Minibinder mutations against the Shewanella GspB C-terminal domain

Target sequence: MPAKEQGGQGLILSSLLSGPQGRRAVINNQIYRQGDRIQGVVLSRIDQDSVLLADGRRLYLFQAITERKEKH

Starting binder sequence: SPEEIYLKASYNEGGEKYEYELRMPAEMLDIEFLEKNFSAEELKVNLKALDEFEDEVKSSNVDPKDKKLFIKRIREFKKKIKEVLKRLQ

Computed backbone of the complex, before any changes:
Amino acid sequence: MPAKEQGGQGLILSSLLSGPQGRRAVINNQIYRQGDRIQGVVLSRIDQDSVLLADGRRLYLFQAITERKEKH
Amino acid sequence: SPEEIYLKASYNEGGEKYEYELRMPAEMLDIEFLEKNFSAEELKVNLKALDEFEDEVKSSNVDPKDKKLFIKRIREFKKKIKEVLKRLQ
Repeated sequence: MPAKEQGGQGLILSSLLSGPQGRRAVINNQIYRQGDRIQGVVLSRIDQDSVLLADGRRLYLFQAITERKEKH
Repeated sequence: SPEEIYLKASYNEGGEKYEYELRMPAEMLDIEFLEKNFSAEELKVNLKALDEFEDEVKSSNVDPKDKKLFIKRIREFKKKIKEVLKRLQ
């Protein structure tokens, strides 16, 4: 069987969507809800501005992509 | 520094508050940024999430004026993603 996850790329949170039907987060190439697994780790909850994983990591929007630009 | 676009609309019904919130980085409106930093697969997933969310907002009891503004912004994000997808095939 081919592997589903190939790279060691970080998790990139690109959207947070919340409504009466629940909160969703777009991370890399999938849509996640509370309780889903990402790379074997449970997504503990989706907060207003971030996602908390069961291993203690907290993801903020574009944090891995939005490098600090040094325009000097 | 990263900037985000935050949209919120709500209504009250039967003593309960119902809310819709969307947070996306402002860079999601930048075609060149998207083309450089995302694969087509990643963009298609974001587009799907926005499509589904737009339908939820359309069917809601949010005040029509607030609903129009919220949907207009969602469609702007979708338009940018669709433009990039055309470039990526």

The target is a Shewanella protein containing the C-terminal domain of the type II secretion system protein GspB, and the sequence above may cover just one domain. The binder has 89 residues. No binder here has been made or tested; all structures and binding effects are predictions.

In the starting model, binder strand 2 pairs with a target strand, with backbone hydrogen bonds from binder E21 and R23 to target S18 and L16. Binder helix 2 lies across target L17, V26 and N28 through I31. Binder P25, E27, M28, F33 and F38 gather around target F62. Each candidate carries mutations to the parent sequence, meaning the best binder so far.

The first candidate carries P2S, Y18G, E42V and K48M. Calculations indicate that the set is neutral toward complex formation. On helix 2, V42 rests against target N28 and N29 as the glutamate did, and M48 only grazes target I31. G18 gives up the tyrosine's contact with target P20, but binder Y11 now meets that proline and may compensate. Binder position 2 stays off the interface. The parent sequence is kept.

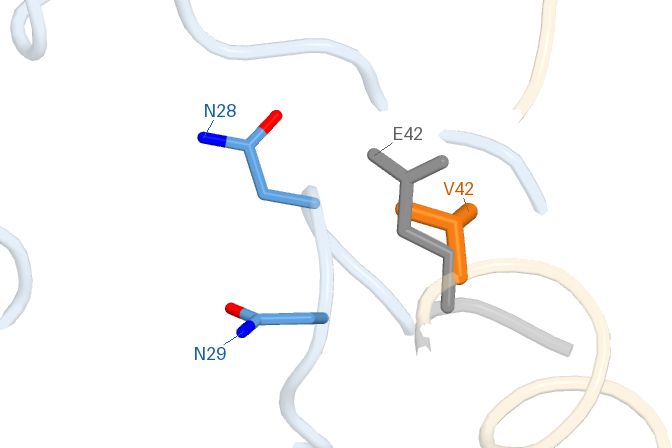
E42V beside target N28 and N29, with the old side chain in gray, the new one in orange and target residues in blue. Here and below, any dashes link polar atoms that lie close in one sampled model; the description keeps to bonds found in a majority of the models.

For E19D, P25G and E52R together, predicted binding moves sharply downward, and no reliable bound arrangement emerges. In the parent sequence, E19 and E52 only brush the target, while P25, at the end of strand 2, sits against target L61 and F62. Glycine removes both a nonpolar ring and a backbone restraint, a plausible cause that this combination cannot isolate. The set is dropped.

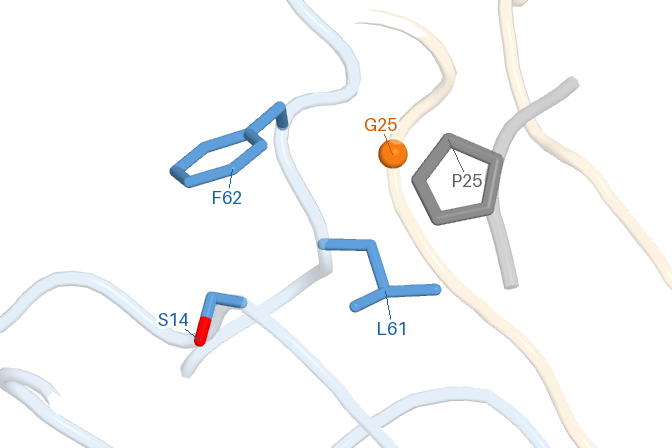
P25G with target S14, L61 and F62.

The combination Y18I, Y20T, E27R and M28W appears severely detrimental to predicted binding. The model cannot place this binder with confidence. The two strand 2 tyrosines had covered target P20, a common pairing of aromatic rings with proline, and binder loop residues E27 and M28 had touched target F62. Disturbing either patch could be responsible, and none of these mutations is kept.

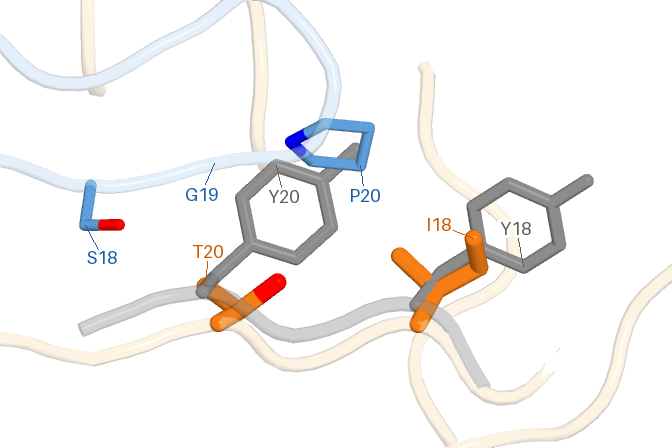
Y20T and Y18I, laid onto the parent's pose, near target S18, G19 and P20.

N46R renders the modelled binder less sticky toward the target. On helix 2, N46 hydrogen bonds to target S14 and S15 and leans on target V26. Arginine still bonds to both serines but leaves V26, while binder R23 loses packing against target L16 and Q48, and binder E27 against target F62. The long, charged side chain probably fits poorly enough to unsettle its surroundings. N46 stays.

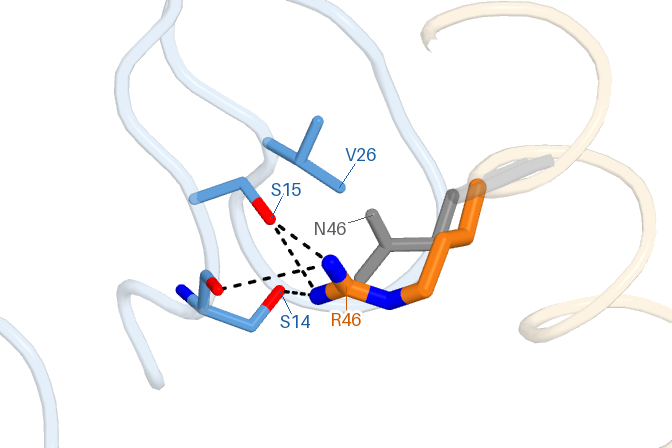
N46R with target S14, S15 and V26.

The binder bearing L22F, P25N, E27W and E41H is predicted to underperform the parent sequence by a wide margin. Previously, L22 met target L17, P25 and E27 met target F62, and E41 hydrogen bonded to target N29. Larger rings may crowd the interface, or asparagine may suit the nonpolar patch poorly, but there is no trustworthy complex to inspect. The candidate is set aside.

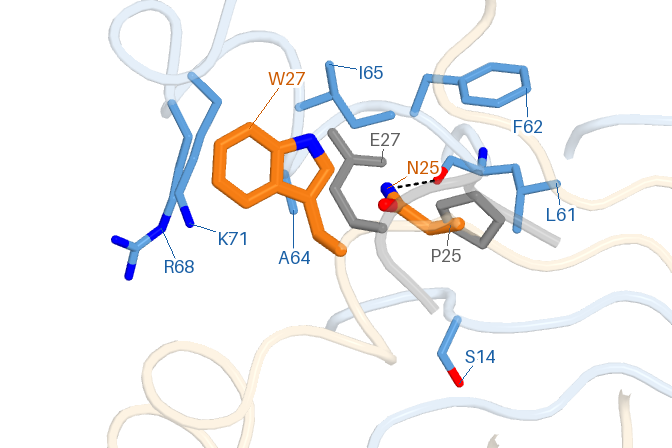
P25N and E27W among target residues including L61, F62, A64 and I65.

R23A is calculated to be neutral toward complex formation. Alanine loses the arginine's packing against target L16, Q48 and D49 and its hydrogen bond to the Q48 backbone. The strand pairing with target L16 survives, and binder Y6 settles against target Q48. This suggests that the backbone matters more than the side chain at binder position 23. The parent sequence is unchanged.

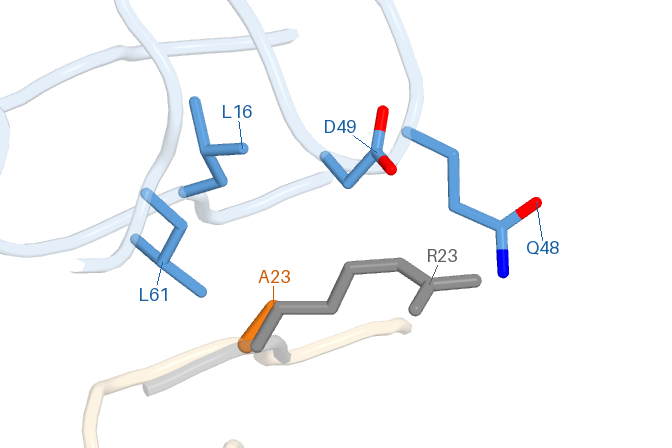
R23A with target L16, Q48, D49 and L61.

With E42M, the predicted direction of binding is upward. The glutamate on helix 2 lay against target N28 and N29. Methionine keeps the N28 contact, makes a backbone hydrogen bond to N29 and reaches target I12, although binder E41 stops packing against N29. A flexible, uncharged side chain plausibly suits a spot beside isoleucine better than a carboxylate does. This candidate becomes the parent sequence.

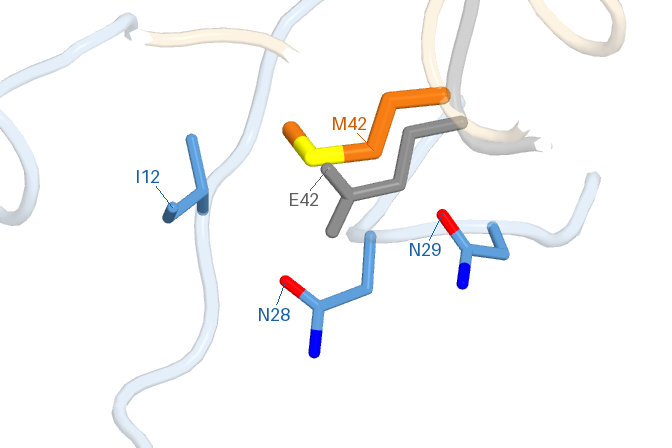
E42M with target I12, N28 and N29.

Taken together, Y6A, E27N, E52D and E56F appear highly detrimental to computed binding, leaving the binder's placement uncertain. The mutations remove the groups behind two polar links, the hydrogen bond from Y6 on strand 1 to target Q48 and the salt bridge from E56 on helix 2 to target R24. They also shorten the side chains beside target F62 and I31. The individual costs cannot be separated, and all four are discarded.

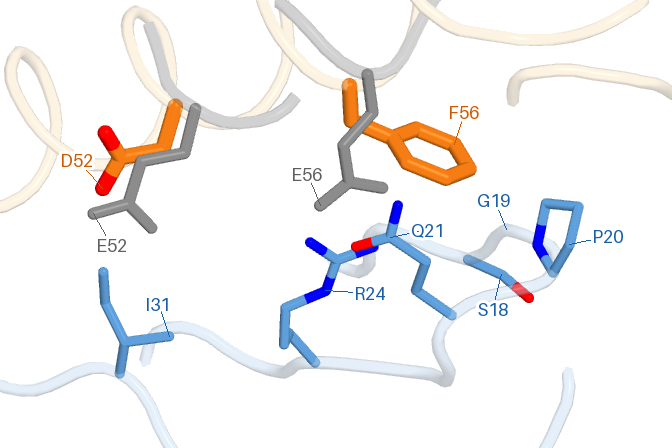
E56F and E52D, laid onto the parent's pose, near target residues including Q21, R24 and I31.

E19R, R23T and M42V leave the modelled binder about as sticky as before. R19 skims target S18 through P20, as the glutamate did. T23 keeps the hydrogen bonds to the backbones of target L16 and Q48 and touches target L61. V42 meets target N28 and N29 but no longer reaches I12, so either that contact is dispensable or the other mutations offset its loss. The parent sequence retains M42.

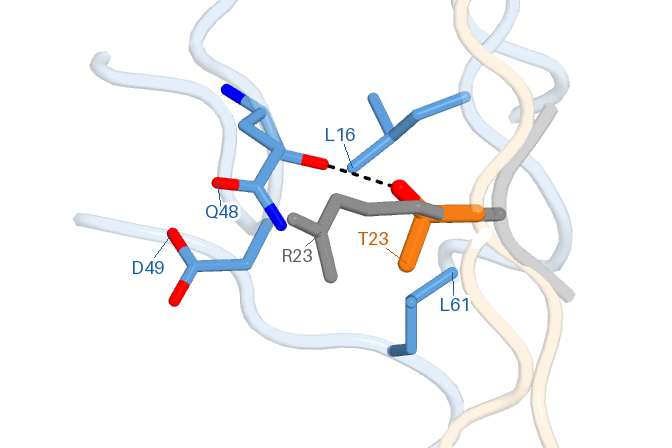
R23T with target L16, Q48, D49 and L61.

The binder bearing P2N is expected to perform like the parent sequence. Neither residue holds a contact with the target from this N-terminal loop. Binder E41 regains its packing against target N29 without evident benefit, and the mutation is not adopted here.

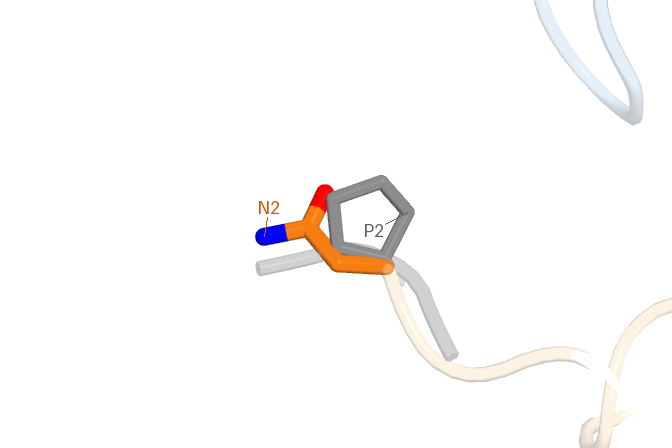
P2N, with no target residue close enough to draw.

Calculations indicate that F53L is neutral toward complex formation. The helix 2 phenylalanine covers target L17 and S18, whereas leucine touches only L17. A smaller hydrophobic side chain seems sufficient as long as it still meets that target leucine. F53 remains.

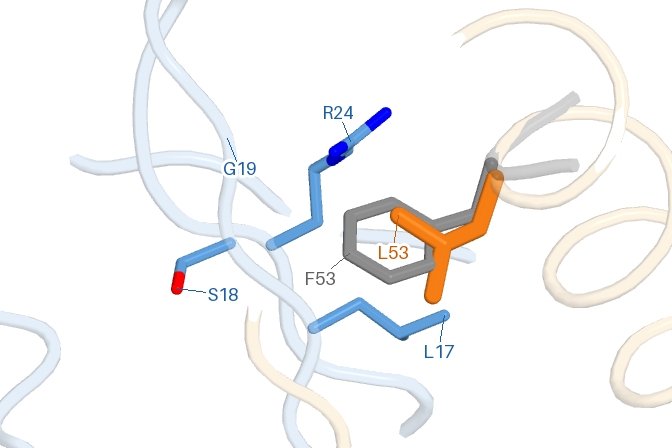
F53L with target L17, S18, G19 and R24.

For Y6F, Y20D, E21R and F33K, predicted binding moves downward. F6 and R21 both lose hydrogen bonds to target Q48, though R21 preserves the backbone pairing with target S18. D20 keeps target P20 but loses G19, and K33 on helix 1 gives up the aromatic contact with target F62. New contacts from binder Y11 to target P20 and binder E27 to target A64 apparently fall short of covering these losses. The set is dropped.

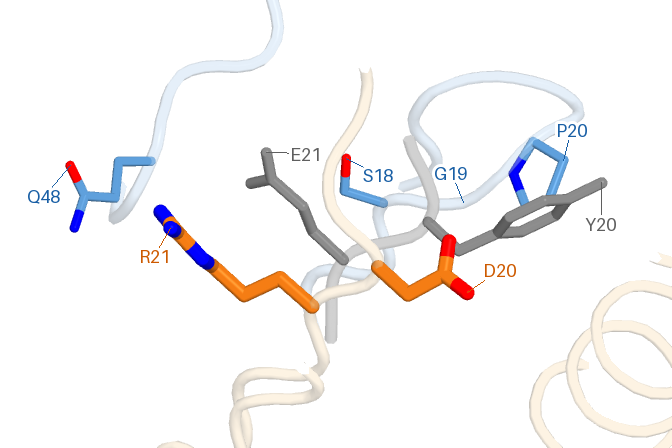
E21R and Y20D with target S18, G19, P20 and Q48.

A49G appears detrimental to predicted binding. The alanine methyl on helix 2 nestles against target L17 and I31, which glycine hardly reaches. Binder E21 also loses its hydrogen bond to target Q48. Glycine likely leaves a gap in the hydrophobic packing and may loosen the helix as well. A49 stays.

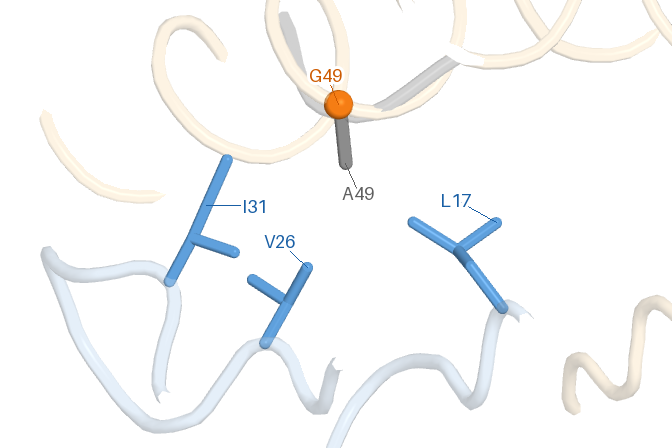
A49G with target L17, V26 and I31.

L22E, E27D and K48Q render the modelled binder far less sticky, with no dependable bound structure. In the parent sequence these positions touch target L17, F62 and I31, respectively. Placing a carboxylate against target L17 is a likely problem, since burying an unpaired charge is costly, but the other mutations may contribute. None is carried forward.

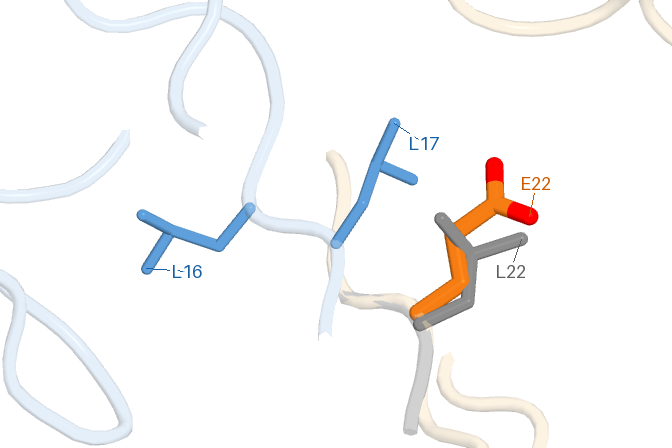
L22E with target L16 and L17.

The binder bearing E21S, L22P, E27L and M42Q is predicted to fall far below the parent sequence, and its position on the target is unresolved. Proline lacks a backbone NH and fits poorly within a strand, so at binder position 22 it could disrupt the flanking bonds to target S18 and L16. Side chains that met target Q48, F62 and I12 change too, leaving the cause open. The candidate is discarded.

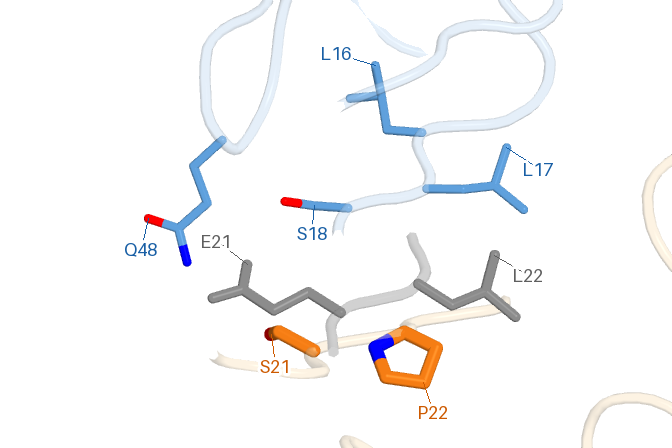
E21S and L22P, laid onto the parent's pose, with target L16, L17, S18 and Q48.

P2N, E16K and E19T together are calculated to favor complex formation. Binder N2 and K16 make no lasting target contact, and T19 on strand 2 only skims target S18 through P20, all as before. Binder M28 gains packing against target F62, but the contacts do not really explain the result. P2N alone was neutral, which hints at a role for the strand 2 mutations, perhaps through reduced negative charge. All three enter the parent sequence.

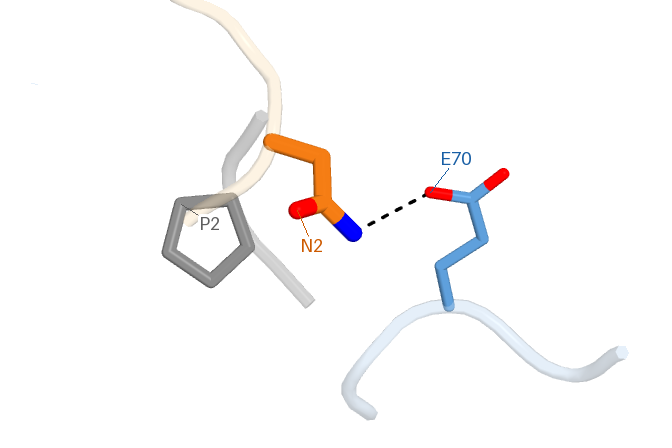
P2N with target E70.

With P25D, the predicted direction of binding is downward. Proline fits against target S14, L61 and F62, while aspartate retains only F62, and binder E27 loses its own contact with that ring. A charged group probably suits this largely nonpolar patch poorly, consistent with the earlier losses in candidates carrying glycine or asparagine here. P25 stays.

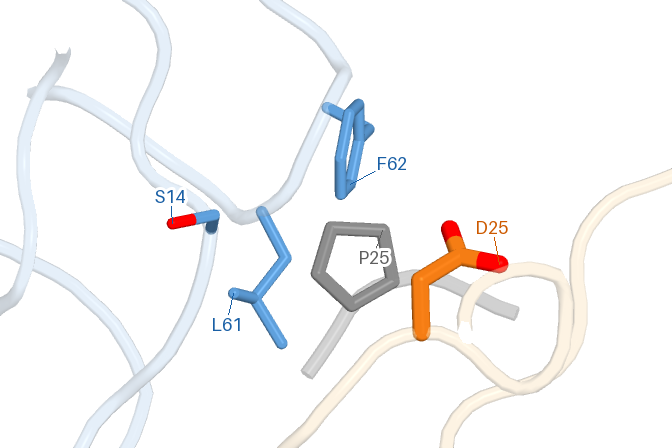
P25D with target S14, L61 and F62.

I5V appears inconsequential for predicted binding. This strand 1 position makes no persistent target contact with either residue, and both are branched and nonpolar. The parent sequence is kept.

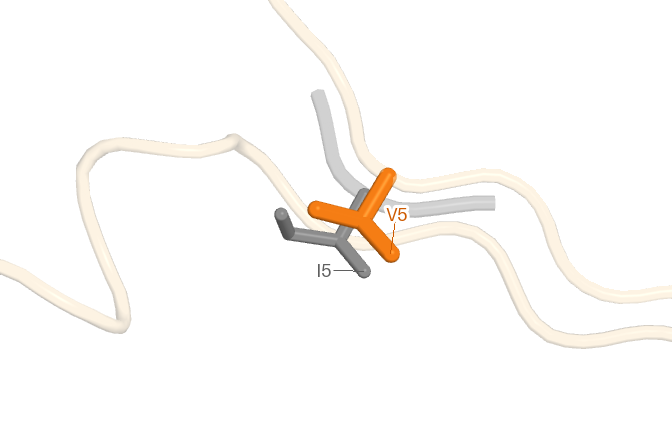
I5V, with no target residue near enough to show.

E32D, V45A, N46Q and K80I render the modelled binder stickier toward the target. On helix 2, A45 keeps target N29 and Q30 but releases I31. Q46 preserves the hydrogen bonds to target S14 and S15 and, unlike arginine, the contact with target V26. D32 on helix 1 and I80 on helix 3 lie off the interface. The contacts show no clear source for the gain. Alanine and glutamine favor helices more than valine and asparagine do, so a steadier helix 2 is one possibility. All four mutations are carried forward.

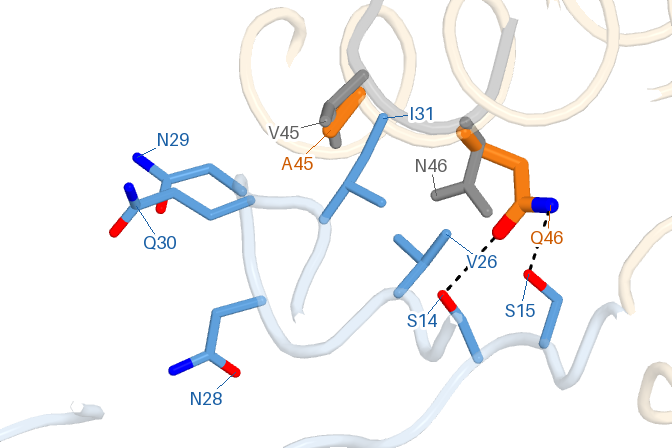
V45A and N46Q among target residues including S14, S15, V26, N29, Q30 and I31.

The best design overall combines P2N, E16K, E19T, E32D, E42M, V45A, N46Q and K80I. It is predicted to bind far better than the starting binder, and its interface is modelled with confidence.

Final binder sequence: SNEEIYLKASYNEGGKKYTYELRMPAEMLDIDFLEKNFSAEMLKAQLKALDEFEDEVKSSNVDPKDKKLFIKRIREFKKIIKEVLKRLQ

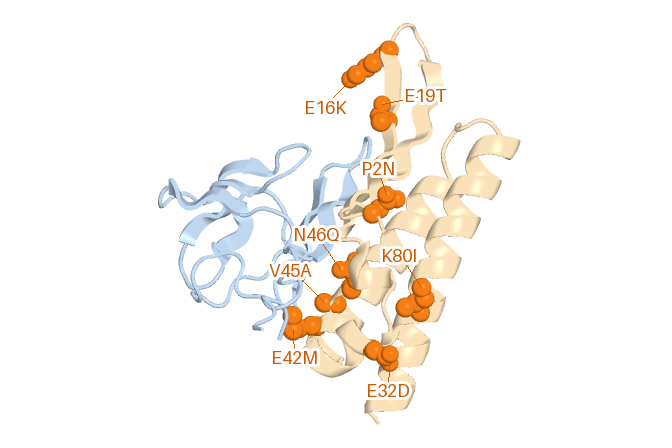
The whole final complex, with the target in pale blue, the binder in pale orange and side chains that differ from the start as orange spheres.

The predictions favor a binder that pairs a strand with target L16 and S18 through the backbone of its positions 23 and 21, with some freedom in the side chain at 23. Beside that pairing, they favor nonpolar cover for target L17 and I31, supplied by binder L22, A49 and either phenylalanine or leucine at 53. Target L61 and F62 are best served by proline at binder position 25, with M28, F33 and F38 also surrounding the target's phenylalanine.

Along binder helix 2, the predictions prefer methionine to glutamate at 42, with valine tolerated in combinations. They favor a neutral amide at 46 that bonds to target S14 and S15 while touching V26. The best design also retains the tyrosines over target P20 and the salt bridge from binder E56 to target R24, although neither feature is examined alone.

The clearest things to avoid in the binder are aspartate at 25, arginine at 46 and glycine at 49, each of which lowers predicted binding by itself. Charge or proline at 22 and lysine at 33 also look unfavorable, though that evidence comes only from combined mutations.